The RuvX Holliday junction resolvase from Mycoplasmopsis poses a problem of mixed chemistry. The site in question is an exposed strand of greasy side chains, with backbone groups open to hydrogen bonding and both positive and negative charges around it. A binder has to cover the nonpolar surface while accommodating the polar groups that it takes away from water.

The target sequence is: MRKLALDIGAASCGFAITDEQEIISSSLINLKFPENDFERIYEQIKIYLSEYKIDGLVIGYPLKIDGSKSSTTLMVEEVTERIKEIFNLPILFVNEQYSTKKAHWSND

The starting binder, a 113-residue nanobody, is: QVQLQESGGGLVQAGGSLRLSCAASGNIDINYPMGWYRQAPGKEREFVAAIYSDGFTFYADSVKGRFTISRDNAKNTVYLQMNSLKPEDTAVYYCASGYLEYWGQGTQVTVSS

The two are predicted to dock like this:
């Protein structure tokens, strides 16, 4: 089973995927779409679920010093809530630098 | 409702080791990952490590090779073994579950040179 990583933006979403042993990761696409057309994200996830055995998600999340939530944070939360409703997969939030750009995940 | 309780923090010399525990109680969804986050004074909170129920682990680059996360599903407890500690590891360490829905109170780790 693999993990799928998302870097959600208002008009784009970067995707990456692990191998089954979590030793390496591969960039998939940086999906572009009209601003706030998040249905494109859900459609792309469905495509990857049909192609790979995915059992969890890793999503980049802005972790702020004061715990405040920017408009980007609220957007990520809203989109992620929808993803949770549609796919019912376990979700891990990480600092944005660890989502798709640094896809080094391991069982070490 | 879910309650998370951290333990095991303290003062340790650089190069030393600590083991943190996070006991979860309540109606926790055991299929969601559990993890550790930390925050030093004046810094953003940062991800440290997480473990999924199937044993899959994910680490921040800054702790990879030094920290090991593990999980005892029967006890609903997650552990963080911290070896080769550095002063830069000084922070309050928080246990969290799911996608940050539940947080513990935090435990202080202080690494002296």
């Amino acid at each position: 089973m693999r993990k799928l990583a998302l870097d959600i933006g208002a008009a784009s979403c970067g995707f990456a995927i692990t191998d089954e042993q979590e030793i390496i990761s591969s960039s998939l696409i940086n999906l572009k779409f009209p601003e706030n057309d998040f249905e494109r994200i859900y459609e792309q996830i469905k495509i990857y679920l049909s192609e790979y055995k995915i059992d969890g998600l890793v999503i980049g999340y802005p972790l702020k010093i004061d715990g405040s939530k920017s408009s980007t944070t609220l957007m990520v939360e809203e989109v992620t809530e929808r993803i949770k409703e549609i796919f019912n997969l376990p979700i891990l939030f990480v600092n944005e630098q660890y989502s798709t750009k640094k896809a080094h995940w391991s069982n070490d | 409702q879910v309650q998370l309780q951290e333990s095991g923090g303290g003062l340790v010399q650089a190069g030393g080791s600590l083991r943190l525990s996070c006991a979860a109680s309540g109606n926790i969804d055991i299929n969601y990952p559990m993890g550790w986050y930390r925050q030093a004074p004046g810094k953003e909170r940062e991800f440290v490590a997480a473990i999924y129920s199937d044993g899959f682990t994910f680490y921040a680059d800054s702790v990879k090779g030094r920290f090991t996360i593990s999980r005892d599903n029967a006890k609903n407890t997650v552990y963080l073994q911290m070896n080769s500690l550095k002063p830069e590891d000084t922070a309050v360490y928080y246990c969290a579950s799911g996608y940050l829905e539940y947080w513990g109170q935090g435990t202080q780790v202080t690494v002296s040179s």

Residues are numbered sequentially along each chain, with no antibody scheme. All structures here are computed, and every verdict on binding is a prediction drawn from a modelled interface, not a measurement.

At the start, binder P33 in CDR1, A50 and Y52 in CDR2, and framework F47 gather around target L92. Binder Y99 and L100, in CDR3, lie against target F93, while binder F56 and F58 reach target W105. Each step makes one or two substitutions in the current lead, the best design so far.

What does F56Y + L100G do, adding a hydroxyl in CDR2 and removing a side chain in CDR3? Computed binding goes down sharply. In the lead, binder F56 rests against target K3, T18, E22 and W105, and L100 covers target Y61 and F93. The variant cannot be placed reliably, so its contacts are unknown. Glycine plausibly leaves those last two rings uncovered, though the hydroxyl may also matter.

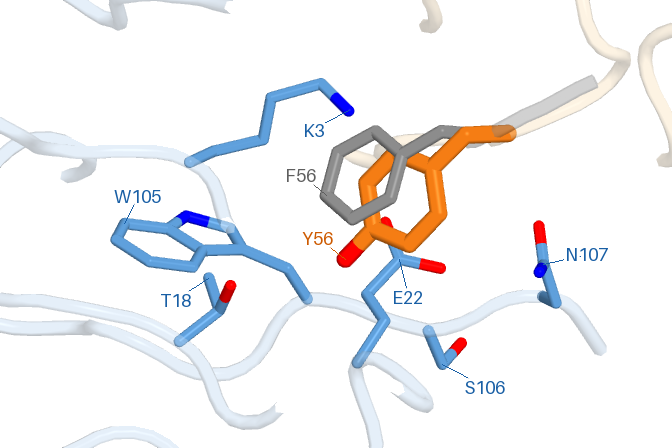
F56Y overlaid on the earlier pose, with the old side chain gray, the new one orange, and target residues including K3, E22 and W105 blue. Each close-up shows one of several predicted models, with close polar atoms joined by dashes; a bond that most other predictions lack is treated as absent in the text.

How does N31Y, in CDR1, fare alone? It brings a large predicted loss. Binder N31 only grazes target P90, yet with tyrosine there the model finds no convincing arrangement of the complex. So slight a contact does not explain the result.

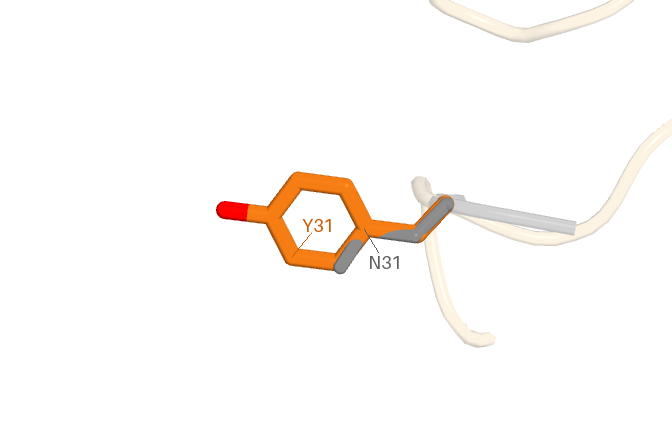
N31Y overlaid on the earlier pose, with no target residue near enough to draw.

What happens to CDR3 under G98F + Y99H? The modelled interface deteriorates badly. Binder G98 just brushes target I91, while Y99 lies across target T80, K84, I91 and F93 and hydrogen-bonds to E81. No dependable pose emerges for the variant. A ring in place of glycine may crowd the strand, but that cannot be separated from the loss of tyrosine.

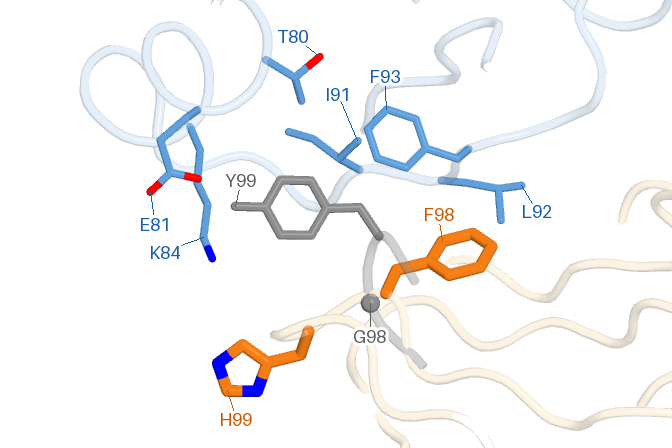
G98F + Y99H overlaid on the earlier pose, near target E81, K84, I91 and F93.

And Y52S, which keeps a hydroxyl in CDR2 but drops the ring? By the model, this design is far less likely to bind. Binder Y52 presses against target K3, P90 and L92 and hydrogen-bonds to the backbone of L57. The serine version has no clear placement, probably because it is too short to cover that largely nonpolar patch.

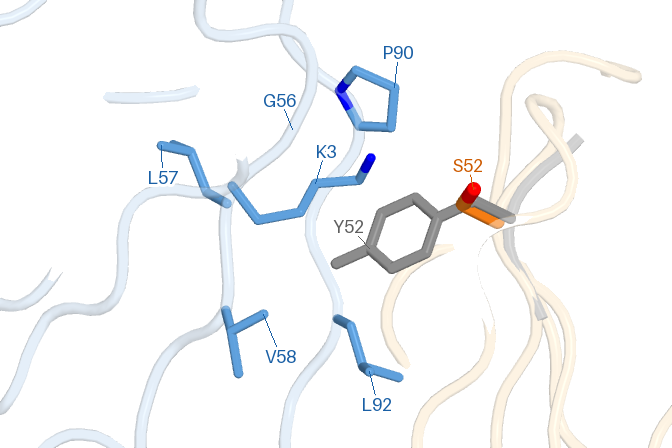
Y52S overlaid on the earlier pose, among target K3, L57, P90 and L92.

Where does T57N + Y99L leave things? Computed binding stays about level, and the lead is unchanged. Binder L99 keeps target I91 and F93 but gives up T80, K84 and the hydrogen bond to E81. In CDR2, where T57 had no steady partner, N57 hydrogen-bonds to target S106 and D108. Binder F58 also shifts from target V94 and Y98 to V58, as binder F47 picks up target Y98. The gains and losses may simply cancel.

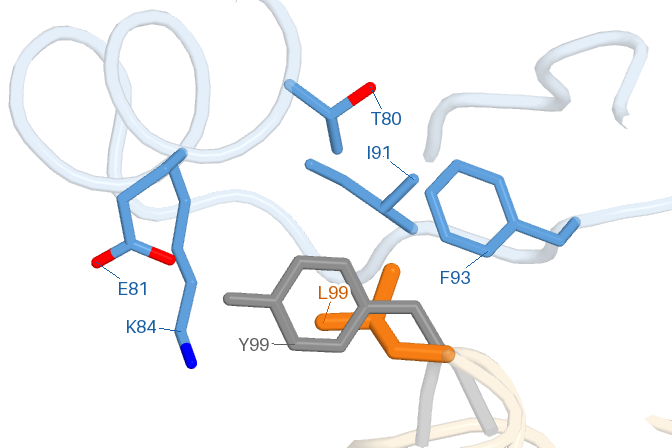
Y99L beside target T80, E81, K84, I91 and F93.

What comes of P33N + Y52D, spanning CDR1 and CDR2? The predicted loss is large. Binder P33 and Y52 both lean on target P90 and L92, and their replacements yield no trustworthy complex. An amide and a carboxylate are costly to strip of water, and these nonpolar target side chains presumably offer little in return.

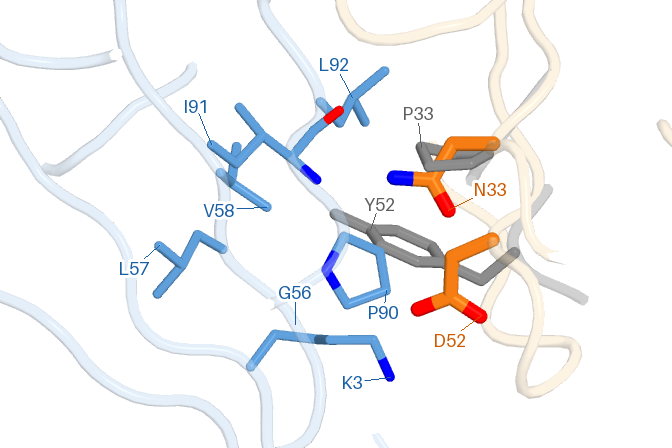
P33N + Y52D overlaid on the earlier pose, near target K3, P90, I91 and L92.

How about D54H + Y99D, taking an acid out of CDR2 and putting one into CDR3? Computed binding falls steeply. The pair removes the salt bridge from binder D54 to target K3, along with the broad contact of Y99 around target I91 and F93. With no reliable structure for the variant, neither substitution can be singled out.

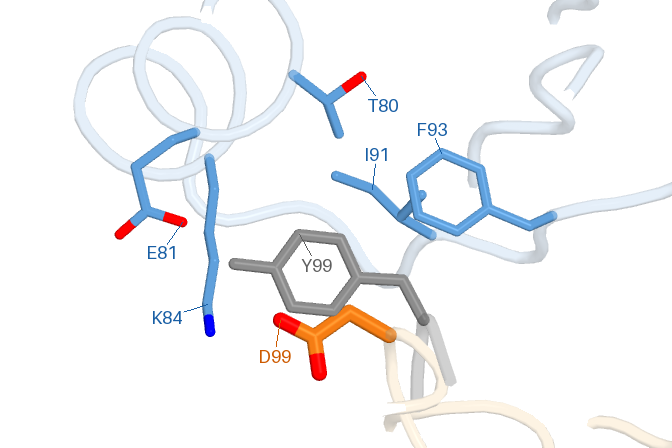
Y99D overlaid on the earlier pose, near target E81, K84, I91 and F93.

What is the effect of D54Q + F58Y, both in CDR2? The modelled interface deteriorates greatly. Glutamine cannot keep the salt bridge to target K3, and tyrosine adds a hydroxyl to a ring nestled among target L92, V94, Y98 and W105. Either could be costly, but the variant's placement is too uncertain to tell.

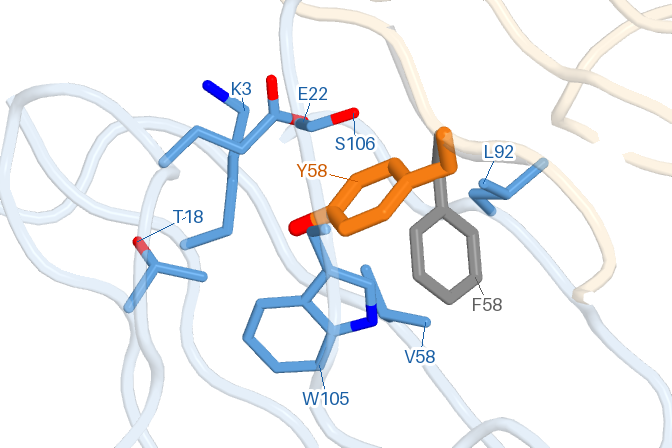
F58Y overlaid on the earlier pose, with target residues including V58, L92 and W105.

What does the model make of Y52W? The design is more likely to bind, by its reckoning, and becomes the current lead. Binder W52 loses the tyrosine's hydrogen bond to the backbone of target L57, but keeps target K3, P90 and L92 and now lies against G56, L57 and V58 too. Taken with the serine result, this suggests that broad ring coverage matters more here than a hydroxyl.

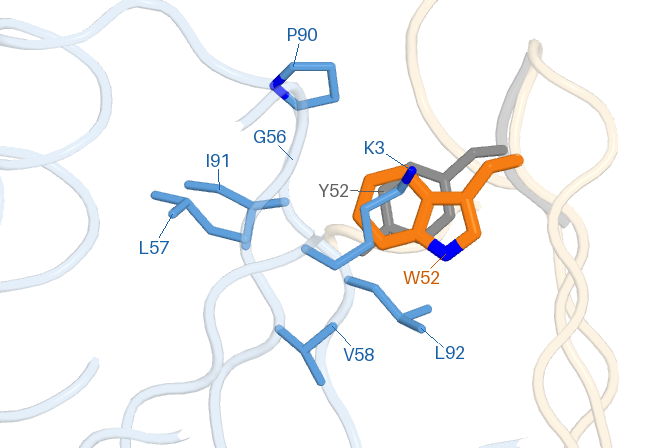
Y52W among target K3, G56, L57, V58, P90 and L92.

With W52 in place, what follows from Y99D + L100F in CDR3? Computed binding goes up, and both substitutions are carried forward. Binder D99 trades the tyrosine's packing and hydrogen bonds for a salt bridge with target K84. Binder F100 retains target Y61 and F93 and adds L63, so charge pairing and wider nonpolar contact may both contribute. Y99D was also part of a large predicted loss earlier, with another partner and another lead, which shows how little a paired result says about either member.

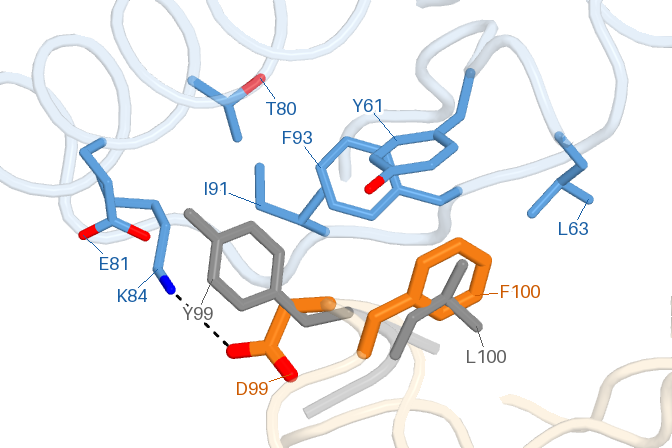
Y99D + L100F with target Y61, L63, K84 and F93.

What about W52Q + Y59R in CDR2? A large predicted loss follows. Binder W52 spans the patch from target K3 to L92, whereas Y59 scarcely reaches target D108. The model cannot settle on a pose for the variant. Losing the ring is the likelier cause, given Y52S, although the arginine is not tested alone.

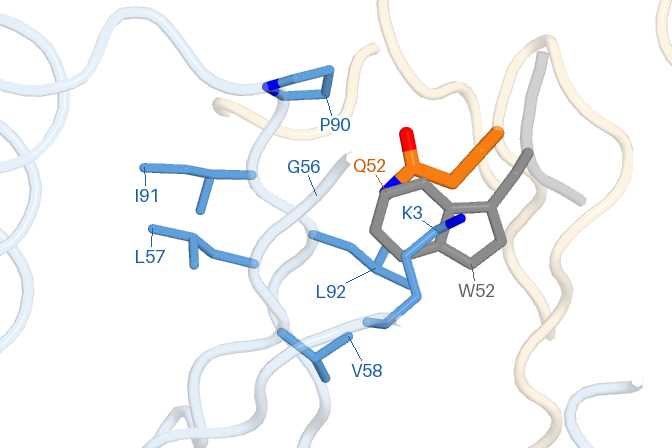
W52Q among target K3, G56, V58, P90 and L92.

How does the lead respond to P33E + G98I? It becomes much less likely to bind, by the model. Binder P33 sits on target I91 and L92, and binder G98 now shares a backbone hydrogen bond with target F93. No credible pose remains. Glutamate would bring charge to a greasy surface, and branched isoleucine might hinder the close approach of the two backbones.

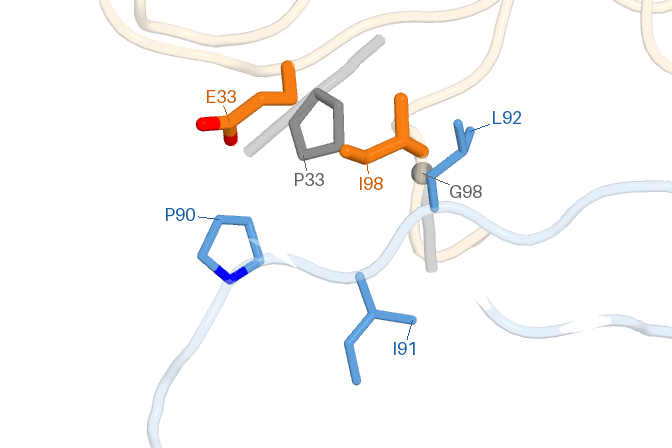
P33E + G98I beside target P90, I91 and L92.

What do two phenylalanines, Y32F + G98F, bring? Computed binding drops a long way. In CDR1, binder F32 keeps target P90 but loses the tyrosine's contact with I91. Binder F98 preserves the backbone hydrogen bond to target F93 and even adds contact with K84 and I91. These contacts do not readily explain so large a fall, but they do show that added contact need not mean a predicted gain.

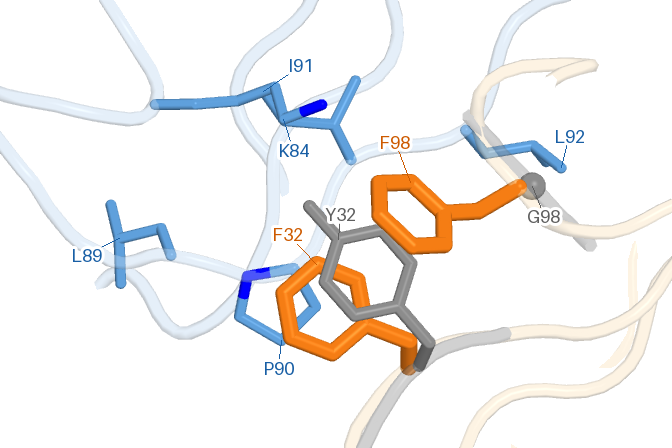
Y32F + G98F near target K84, P90 and I91.

Where does D54R + F56N take CDR2? The modelled interface improves, making this the current lead. Binder D54 had paired with target K3 while sitting near two like charges, target E22 and D55. R54 instead forms a salt bridge with target D55. Binder F56 had touched target E22 and N107, and N56 stays against E22 and hydrogen-bonds to it. Binder F58 also gains contact with target Y98. The pair seems to suit this acidic edge, though the credit cannot be divided.

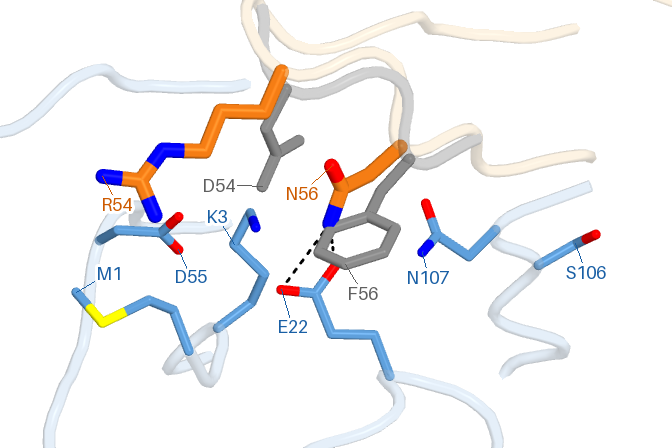
D54R + F56N with target K3, E22, D55 and N107.

And G55A + F58M, in the same loop? There is no real predicted change, so the lead stays. Binder M58 meets target V94, Y98 and W105 just as the phenylalanine does, suggesting that a flexible nonpolar chain can stand in for the ring. Binder A55 only skims target N107 and D108, where glycine had no steady contact.

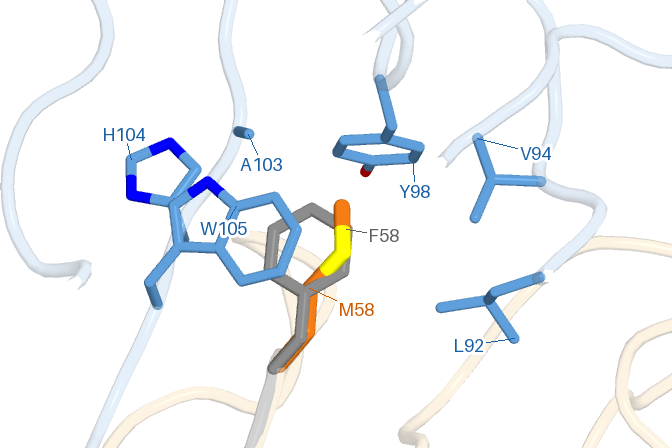
F58M among target V94, Y98 and W105.

What results from Y32R + R54I, which puts an arginine in CDR1 and takes one from CDR2? Computed binding goes down heavily. Binder Y32 rests on target P90 and I91 and hydrogen-bonds to the latter's backbone, while R54 pairs with target D55. The variant has no well-defined pose. Plausibly, it puts charge against a nonpolar patch while leaving an acid without its partner.

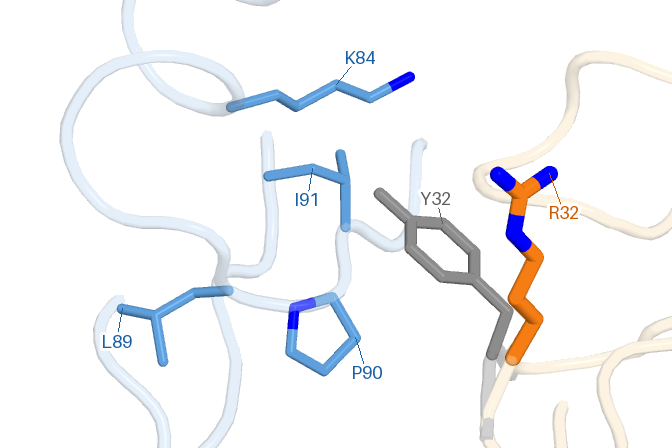
Y32R overlaid on the earlier pose, near target K84, L89, P90 and I91.

What does T57K + G98L do, across CDR2 and CDR3? The result is a large predicted loss. Binder T57 makes no consistent contact with the target, while binder G98 is joined to target F93 by a backbone hydrogen bond. The model gives no firm picture of the new complex. Like the phenylalanine and isoleucine variants, this one suggests that bulk is unwelcome at binder position 98, but each of them carries a second substitution that could be responsible.

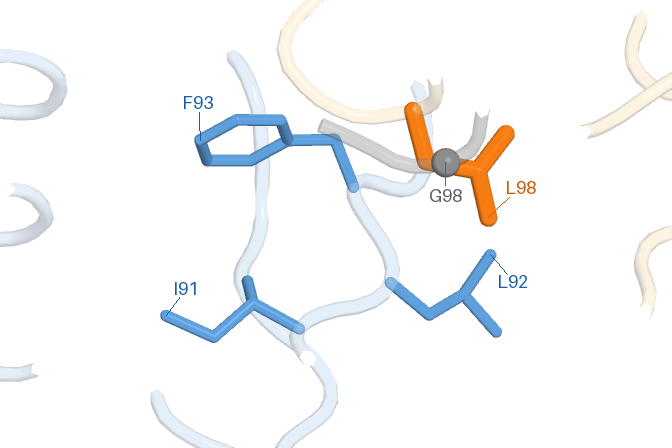
G98L beside target I91, L92 and F93.

How does T57E + F100W turn out? The model rates it far less likely to bind. Binder T57 has no lasting contact, and F100 fits against target Y61, L63 and F93. Tryptophan may be too bulky there, or glutamate may be unwelcome near target D108, but there is no reliable complex in which to check either idea.

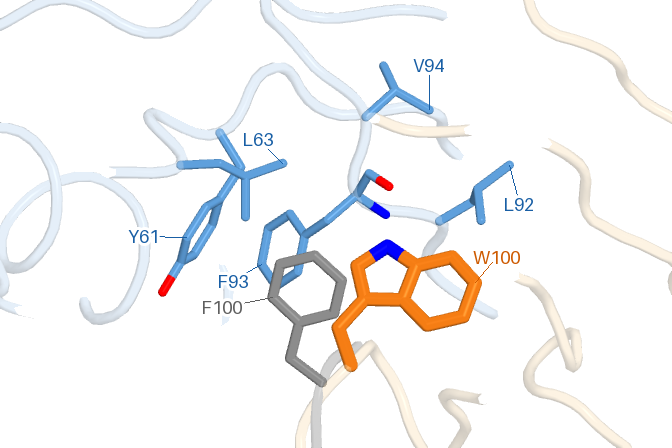
F100W overlaid on the earlier pose, near target Y61, L63 and F93.

What happens with A50S + T57V in CDR2? The modelled interface deteriorates severely, and the lead is retained. Binder A50 touches target L92, so serine could be forcing a hydroxyl into a nonpolar spot. Binder T57 has no steady target contact to lose, although valine might affect the loop itself. The variant cannot be positioned with confidence, leaving both explanations open.

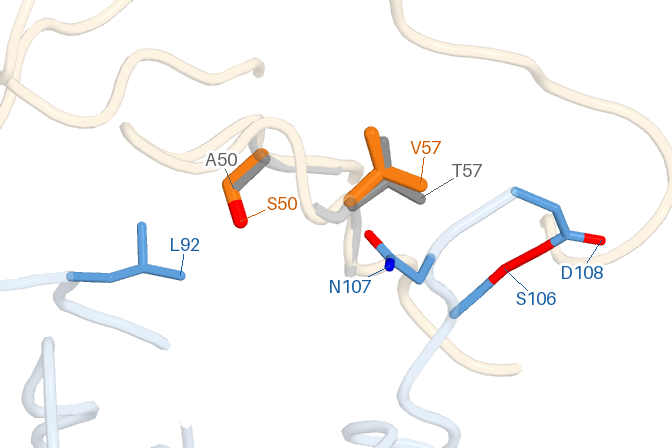
A50S + T57V overlaid on the earlier pose, near target L92, S106, N107 and D108.

The best design overall carries Y52W + D54R + F56N + Y99D + L100F. By the model, it is far more likely to bind than the starting nanobody, and its interface is predicted with confidence.

Its sequence is: QVQLQESGGGLVQAGGSLRLSCAASGNIDINYPMGWYRQAPGKEREFVAAIWSRGNTFYADSVKGRFTISRDNAKNTVYLQMNSLKPEDTAVYYCASGDFEYWGQGTQVTVSS

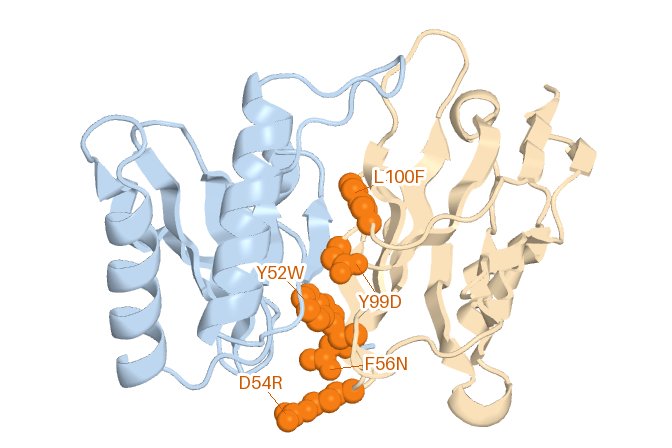
The whole final complex, with the target pale blue, the binder pale orange, and the side chains that differ from the start as orange spheres.

For this target, the predictions favor a binder that covers the nonpolar stretch from target P90 to V94 and matches the charges on either side. The clearest preference is for a large aromatic at binder position 52, where tryptophan alone brings a predicted gain and every variant without a ring fares far worse. Binder position 100 suits phenylalanine against target Y61, L63 and F93, and position 58 accepts phenylalanine or methionine against target V94, Y98 and W105. At the edges, the model favors binder R54 facing target D55, binder N56 facing target E22, and binder D99 facing target K84, although these three, like F100, are supported only as members of pairs.

The predictions also favor keeping binder Y32, P33 and A50 on the nonpolar strand, N31 beside them, and a small G98 pairing with the backbone of target F93. The binder's framework, never varied here, adds hydrogen bonds through Y37, Q39, R45 and F47. The changes to avoid, mostly on the evidence of paired substitutions, are polar or charged replacements at binder positions 33, 50 and 52, bulk at 98, and either glycine or tryptophan at 100.